# Replacements in a minibinder against a response regulatory domain-containing protein

The target, a response regulatory domain-containing protein: MKVLIVQHDQTLARLWGRHLKSRGAEVRVASGQEAATRVMLEEQIDVIVLDLMLAEGSALAVADFASYRQPHCRVVFVTDTAVFSDGSIFRHCGNACAYLPSATAPADLVAMVEHYGAHCAP

The starting binder: QHFSPLRGLRDENGKIVFLGSGPPELYDEAEAEFKKAAGDNPEALAFIEKHFKLMREAFEKYKKLFQ

The predicted pose of the binder on its target:
């Protein structure tokens, strides 16, 4: 299973990456839209762990690109803003499978990623 | 339930299109749906407007990859 972490906070990206790797995942990290797009042009990704707030560009653009270029790929959104607390605005983002707070325990995040990574194939 | 991209939005050929995988006018329809979900929350509306602007810019940059 290959996971792309799109996160501007390098401490969080390293924390999540270590937990995912300990479960046998291959991990790629990007800090923004352009870097994430380049990874998806070169590699097939099973799950994206995607922060709504990026260093550059738009998380929605990353999800949109993935929906077209990597149609099996599933997106787990992560944010620390209360403005999206119930996740309802993401019901129209068809490849989005989960919406998690940034403070989510890494073990819970890994469980969600493993769940959707195992069920993403048609 | 399974998660399917583009559920509820379709182009003129009936193909499901969402978040700019189709013609630019479908971004207007998608933005309207996101704004309906946001209601009158000003932070959510500002997020949506910013991100759809960036998505339209990304479409123009990568449109050959979306064909």
């Amino acid at each position: 299973m290959k996971v792309l972490i799109v996160q501007h906070d390098q401490t969080l990206a390293r924390l999540w990456g270590r937990h995912l790797k300990s479960r046998g995942a291959e991990v790629r990290v990007a800090s923004g839209q352009e870097a994430a797009t380049r990874v998806m042009l070169e590699e097939q990704i099973d799950v994206i762990v995607l922060d709504l707030m990026l260093a550059e560009g738009s998380a929605l653009a990353v999800a949109d690109f993935a929906s077209y270029r990597q149609p099996h790929c599933r997106v787990v959104f992560v944010t620390d803003t209360a403005v999206f607390s119930d996740g309802s605005i993401f019901r129209h983002c068809g490849n989005a499978c989960a919406y998690l707070p940034s403070a989510t325990a890494p073990a819970d995040l890994v469980a969600m990623v493993e769940h959707y990574g195992a069920h993403c194939a048609p | 339930q399974h998660f399917s991209p583009l559920r509820g939005l379709r182009d003129e050929n009936g193909k499901i299109v969402f978040l700019g995988s189709g013609p630019p006018e479908l971004y207007d329809e998608a933005e309207a749906e996101f704004k309906k979900a946001a209601g009158d929350n000003p932070e959510a509306l500002a997020f949506i407007e910013k991100h759809f602007k960036l998505m339209r810019e990304a479409f123009e940059k990568y449109k050959k990859l979306f064909q």

Every structure here, and every rise, fall or tie in binding, is a computational estimate rather than a measurement.

## F3M

The first candidate changes F3, a binder loop residue. The starting binder cannot be placed reliably on the target, so its contacts are unknown. With F3M, predicted recognition of the target is about equal to that of the start, which remains the parent sequence. The placement is still uncertain.

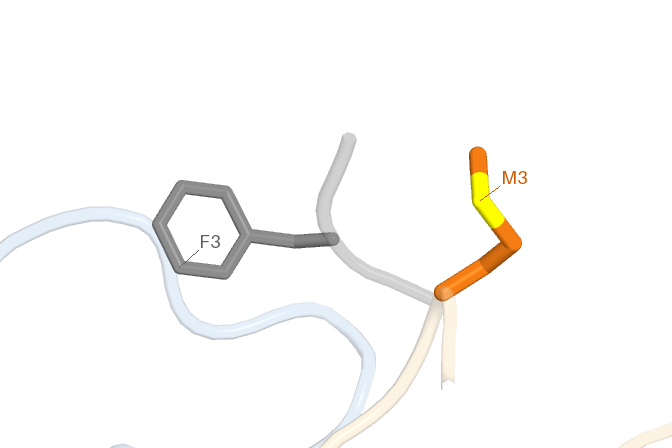
F3M, with the old binder overlaid on the new pose and no target residue near enough to draw; close-ups show old side chains in gray, new ones in orange and target residues in blue. Dashes in these pictures mark polar contacts in a single prediction; the discussion ignores those that don't recur across predictions.

## P5H/L54N

Binder P5 lies in a loop and L54 in helix 2, neither with known partners. P5H/L54N leaves a weaker predicted binder and is dropped. Both replacements add polarity, but without a dependable structure the decline cannot be traced to either.

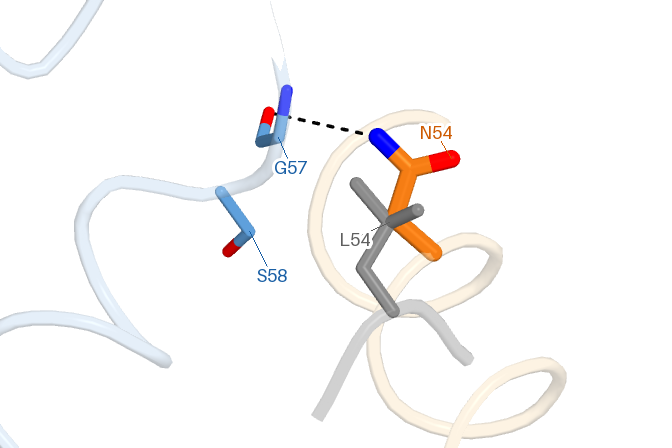
L54N with target G57 and S58.

## F34V

This replacement shrinks an aromatic residue of binder helix 1 whose contacts are unknown. Predicted affinity shows no real departure from the parent sequence, which stays. As neither version docks convincingly, the tie says little about this position.

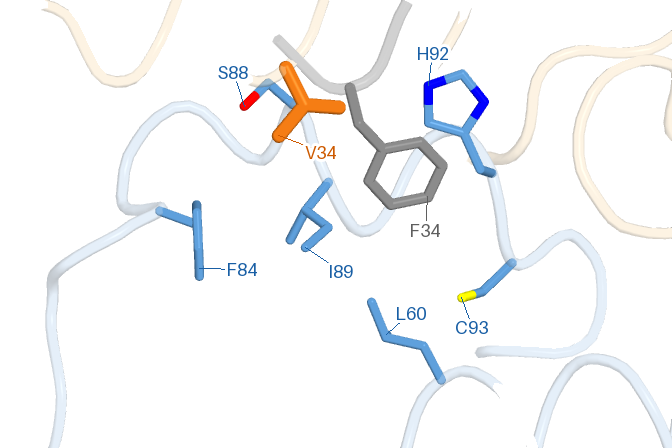
F34V with target residues including L60, F84, I89 and H92.

## G20K/L54E/Q67L

Binder G20 and Q67 are loop residues and, like L54, have no assigned contacts. Carrying G20K/L54E/Q67L, the binder is impaired in predicted binding and is discarded. Its position remains unresolved. Both candidates that make L54 polar fare worse, although each has other replacements too.

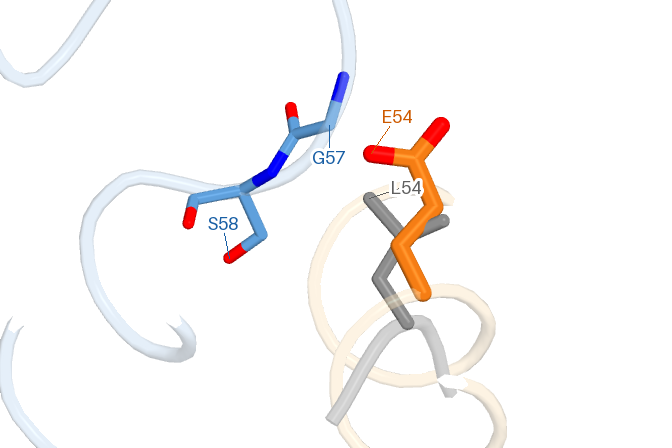
L54E with target G57 and S58.

## E43L/F66M

Binder E43 sits in helix 2 and F66 in the tail, again without known partners. The variant's computed affinity roughly matches that of the parent sequence, which is retained. No trustworthy arrangement emerges to interpret.

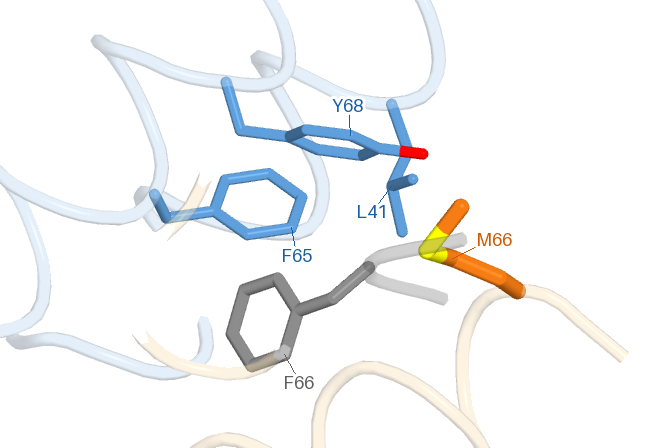
F66M with target L41, F65 and Y68, the old binder overlaid on the new pose.

## H51N/L65Y

Both replacements fall in binder helix 2, where H51 and L65 have no established contacts. The predicted verdict is a gain, and this candidate becomes the parent sequence.

A credible complex now appears. Binder N51 rests against target S58 and L60, hydrogen bonding to S58 and the L60 backbone, while binder Y65 lies against target L41 and F65. A compact amide suits exposed backbone and an aromatic ring suits a hydrophobic patch, so either or both may anchor the helix.

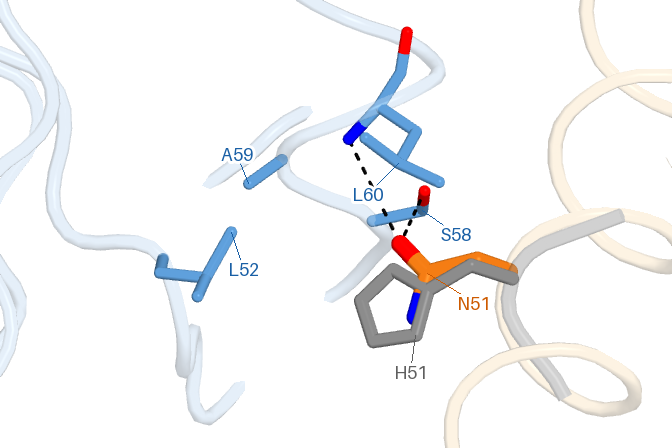
H51N with target L52, S58, A59 and L60.

## Y27N/Y62Q

Binder Y27, in helix 1, leans on target D64 and hydrogen bonds to it. Binder Y62, in helix 2, covers target T37, L41 and F65. In the Y27N/Y62Q variant, predicted recognition is poorer, so the parent sequence stands. The docking becomes uncertain again, probably because the smaller amides cannot supply the reach and surface of the tyrosines.

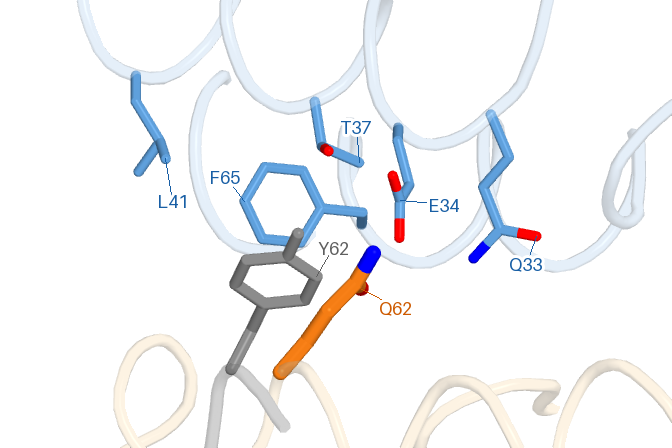
Y62Q with target Q33, E34, T37, L41 and F65.

## E33Y

Binder E33, in helix 1, rests against target H92. E33Y leaves the binder about equally good in the prediction and is not adopted.

The tyrosine only grazes H92, and the binder moves. Its F3 reaches target C97 and its G20 backbone hydrogen bonds to target D64, while its F34 leaves target L60. These changes may simply cancel.

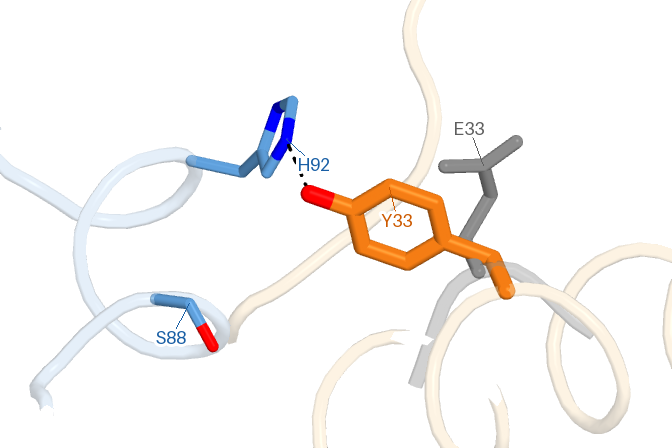
E33Y with target S88 and H92.

## P5F/G20D/E33Y

In the binder's loops, P5 has no lasting partner and G20 brushes target D64; binder E33 meets target H92. Predicted affinity improves, and all three replacements enter the parent sequence.

Binder F5 settles among target L60, A63, F77, C93 and C97, whereas D20 holds no contact and Y33 skims H92. As the binder repositions, its G8 and R10 form backbone hydrogen bonds with target G94 and H92, though its F34 and A44 lose contacts. E33Y alone is neutral, so filling a hydrophobic pocket with F5 is an attractive explanation, but that replacement is never tested alone.

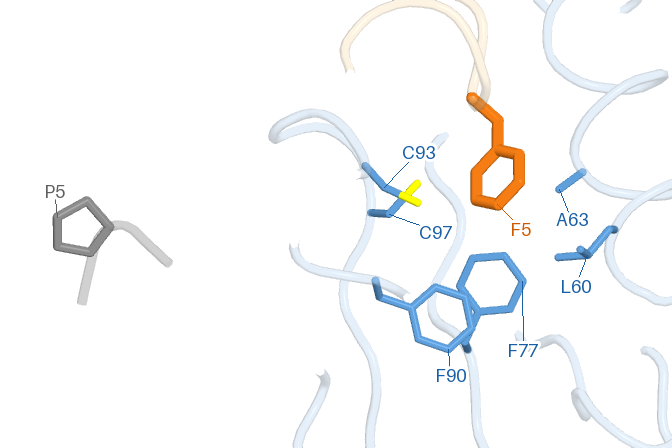
P5F with target L60, A63, F77, F90, C93 and C97, the old binder overlaid on the new pose.

## L9D/A37L

Binder L9, in a loop, and A37, in helix 1, both contact target H92. With these replacements, modelled binding is impaired, and the parent sequence is kept.

D9 disengages, and L37 only brushes target F84 and H92. Binder A44 and I48 reach F84, but the backbone hydrogen bonds from binder G8 and R10 disappear. Added charge or bulk near H92 may displace the loop.

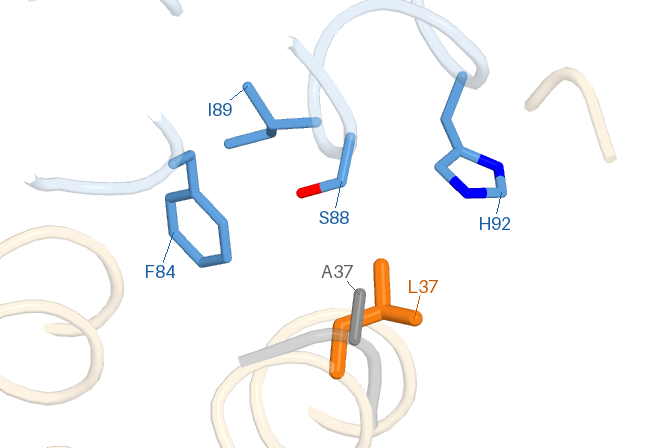
A37L with target F84, S88, I89 and H92.

## F34W/F52M

Binder F34 sits against target I89, while binder F52, in helix 2, hardly reaches target L60. Computed affinity falls far below that of the parent sequence, and the pair is rejected. No reliable complex remains. Tryptophan may crowd the interface, or losing the F52 ring may disturb the binder's own core.

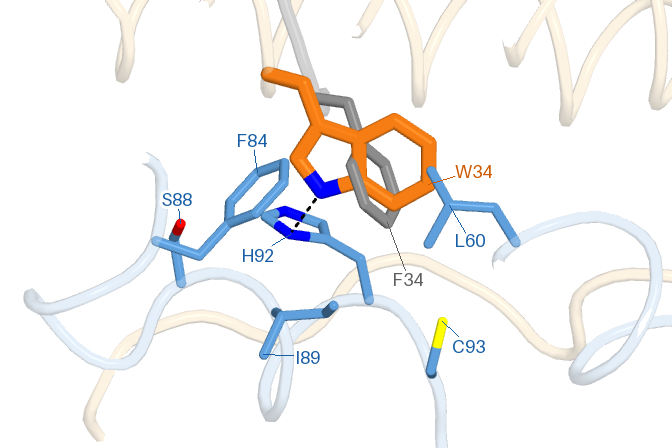
F34W with target residues including L60, F84, I89 and H92.

## F3M/Y33F

Binder F3 now contacts target A96, and binder Y33 lightly touches target H92. The predicted verdict is neutral, leaving the parent sequence in place. M3 merely grazes target N95, while F33 sits more fully against H92. A small loss may offset a small gain, or neither position may matter much in this arrangement.

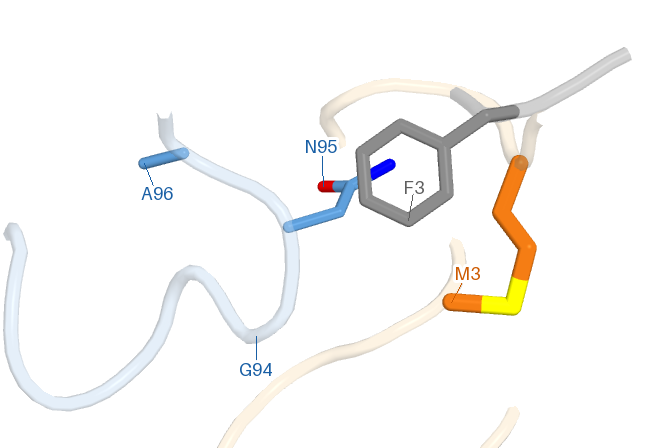
F3M with target G94, N95 and A96.

## N51F

Binder N51 nestles against target S58 and L60, hydrogen bonding to S58 and the backbone of A59 and L60. In the N51F variant, predicted recognition is far poorer, so asparagine stays.

The binder no longer has a well-defined place on the target. Phenylalanine is bulky and cannot make those hydrogen bonds. Together with the uncertain docking when histidine is here, this suggests the site needs a small polar group.

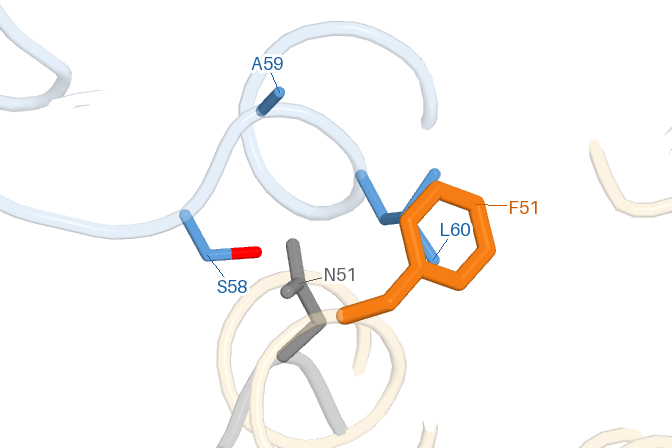
N51F with target S58, A59 and L60, the variant overlaid on the earlier design's pose.

## Y33E/A37D/Y65L

Binder Y33 skims target H92, binder A37 rests on it, and binder Y65 covers target L41 and F65. Y33E/A37D/Y65L leaves a much weaker predicted binder and is set aside.

D37 gains a salt bridge to target R91 and a hydrogen bond to H92, which E33 still only skims. However, L65 keeps just a faint contact with L41, and the binder shifts, pulling its F5 off target L60 and A63. The new polar bonds apparently cannot repay the lost hydrophobic contact.

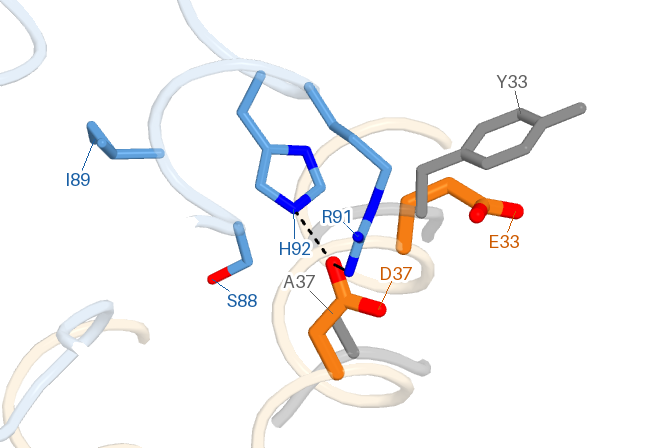
A37D and Y33E with target S88, I89, R91 and H92.

## F34L/Y62M/F66M

Binder F34 meets target I89. Binder Y62 hydrogen bonds to target E34 and covers T37, L41 and F65, while binder F66 lies against target F65 and Y68. Predicted affinity declines, so the parent sequence continues.

L34 preserves the I89 contact, but M62 retains only F65, M66 disengages, and binder Y65 also loses target F65. The likely cost is the thinning of this aromatic cluster, since methionine offers neither a flat ring nor a hydroxyl.

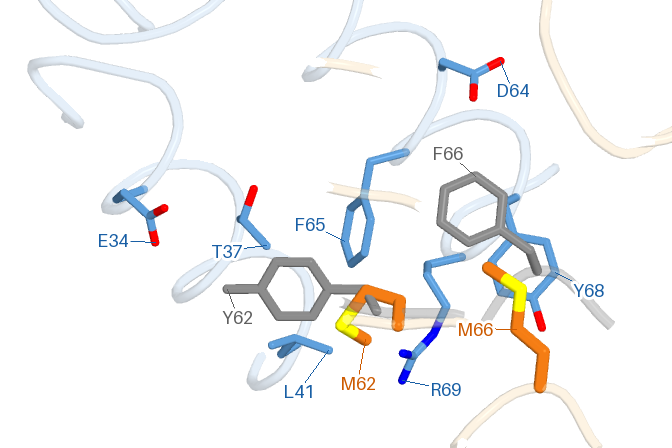
Y62M and F66M with target residues including E34, T37, L41, F65 and Y68.

## R7L/R10V

Both arginines lie in a binder loop. R7 brushes target Y68, while R10 lies along target R91 and H92 and hydrogen bonds to H92 through its backbone. Carrying R7L/R10V, the binder is severely impaired in predicted binding and goes no further.

Its placement becomes unreliable. Valine keeps the same backbone groups, but its branching could reshape the loop, and losing two positive charges may also matter.

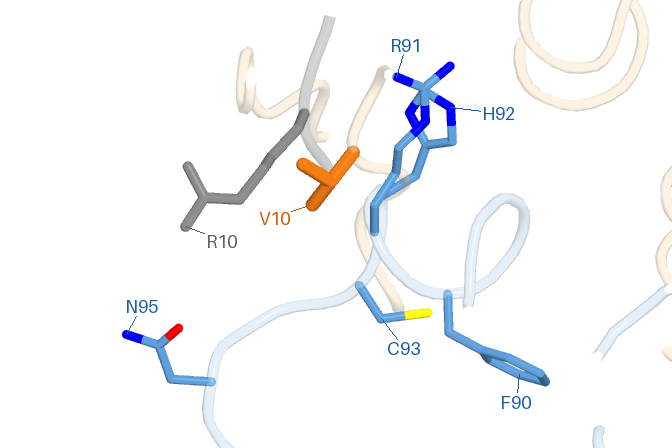
R10V with target F90, R91, H92, C93 and N95, the variant overlaid on the earlier design's pose.

## Q1N/S4H

At the binder's N-terminus, Q1 has no persistent partner, and S4 lightly touches target D64, S67 and Y68. Computed affinity increases, making this the parent sequence.

N1 only grazes target P71, H72 and R74, and H4 does the same at G94 and N95. The unchanged binder F3, however, gains contacts with target A66 and S67 and a backbone hydrogen bond to P71. The benefit is probably indirect, through better seating of this segment.

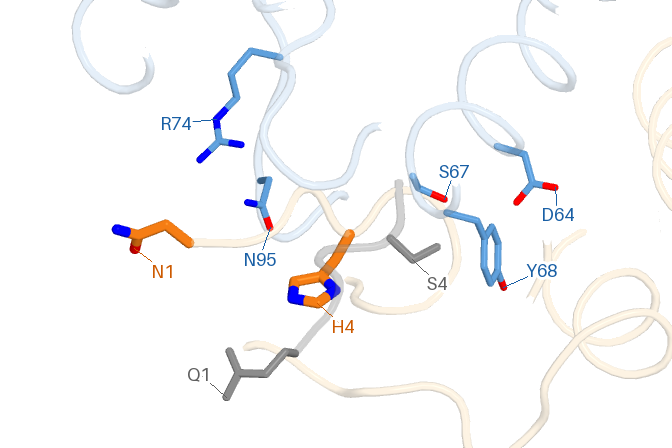
S4H and Q1N with target D64, S67, Y68, R74 and N95.

## P23I

Binder P23, in the loop before helix 1, rests against target Y68. The predicted verdict is a large loss, and proline is retained.

I23 does not hold Y68. Binder H2 also loses target P71, and binder F3 loses target A66 and S67. Proline's rigid ring often sits well on aromatic faces, and here it may also help position the N-terminal segment.

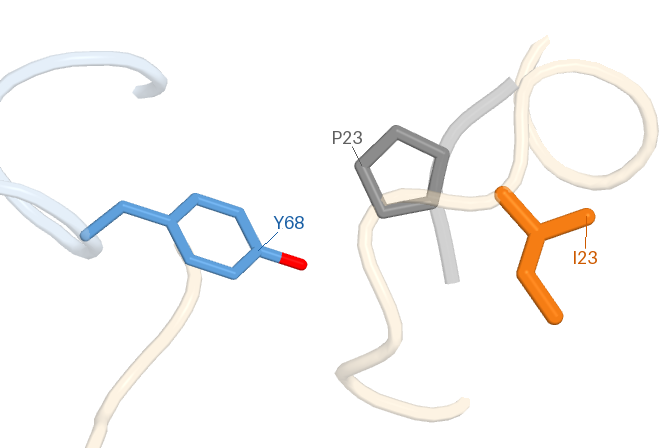
P23I with target Y68.

## L19S

Binder L19 is a loop residue with no sustained target contact. In the L19S variant, predicted recognition improves over the parent sequence, and the replacement is kept. S19 has no lasting partner either, so the contacts do not explain the gain.

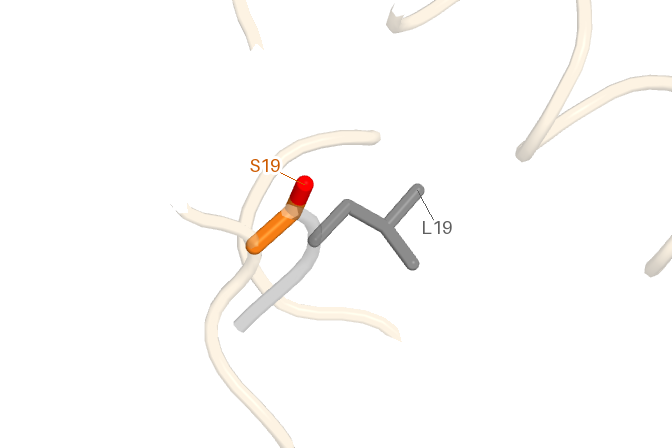
L19S, with no target residue near enough to draw.

## The resulting design

The best design carries Q1N/S4H/P5F/L19S/G20D/E33Y/H51N/L65Y. It is predicted to bind far better than the start, with a confidently modelled interface.

Its sequence: NHFHFLRGLRDENGKIVFSDSGPPELYDEAEAYFKKAAGDNPEALAFIEKNFKLMREAFEKYKKYFQ

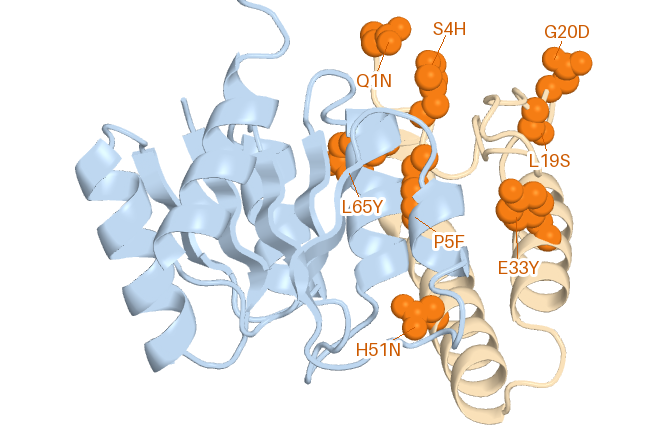
The final complex, with the target pale blue, the binder pale orange and side chains that differ from the start as orange spheres.

## What this target wants from a binder

The predictions favor a small polar anchor amid extensive hydrophobic contact. The clearest single-position evidence supports asparagine at binder 51, bonding to target S58 and the A59 and L60 backbone, and proline at binder 23, against target Y68.

Evidence from combined replacements favors aromatics at binder 62, 65 and 66, over target T37, L41, F65 and Y68, and tyrosine at binder 27, beside target D64. Binder F5 fits against target L60, A63 and F77. Binder F3 ends up against target A66, V75 and C97, although methionine is tolerated there earlier. Binder position 33 appears permissive.

The predictions discourage a bulky ring at binder 51, replacing P23 with isoleucine, and trimming the aromatic cluster. More tentatively, they disfavor tryptophan at binder 34, larger or charged residues at 37, polar residues at 54, and exchanging R7 and R10 together for aliphatic side chains.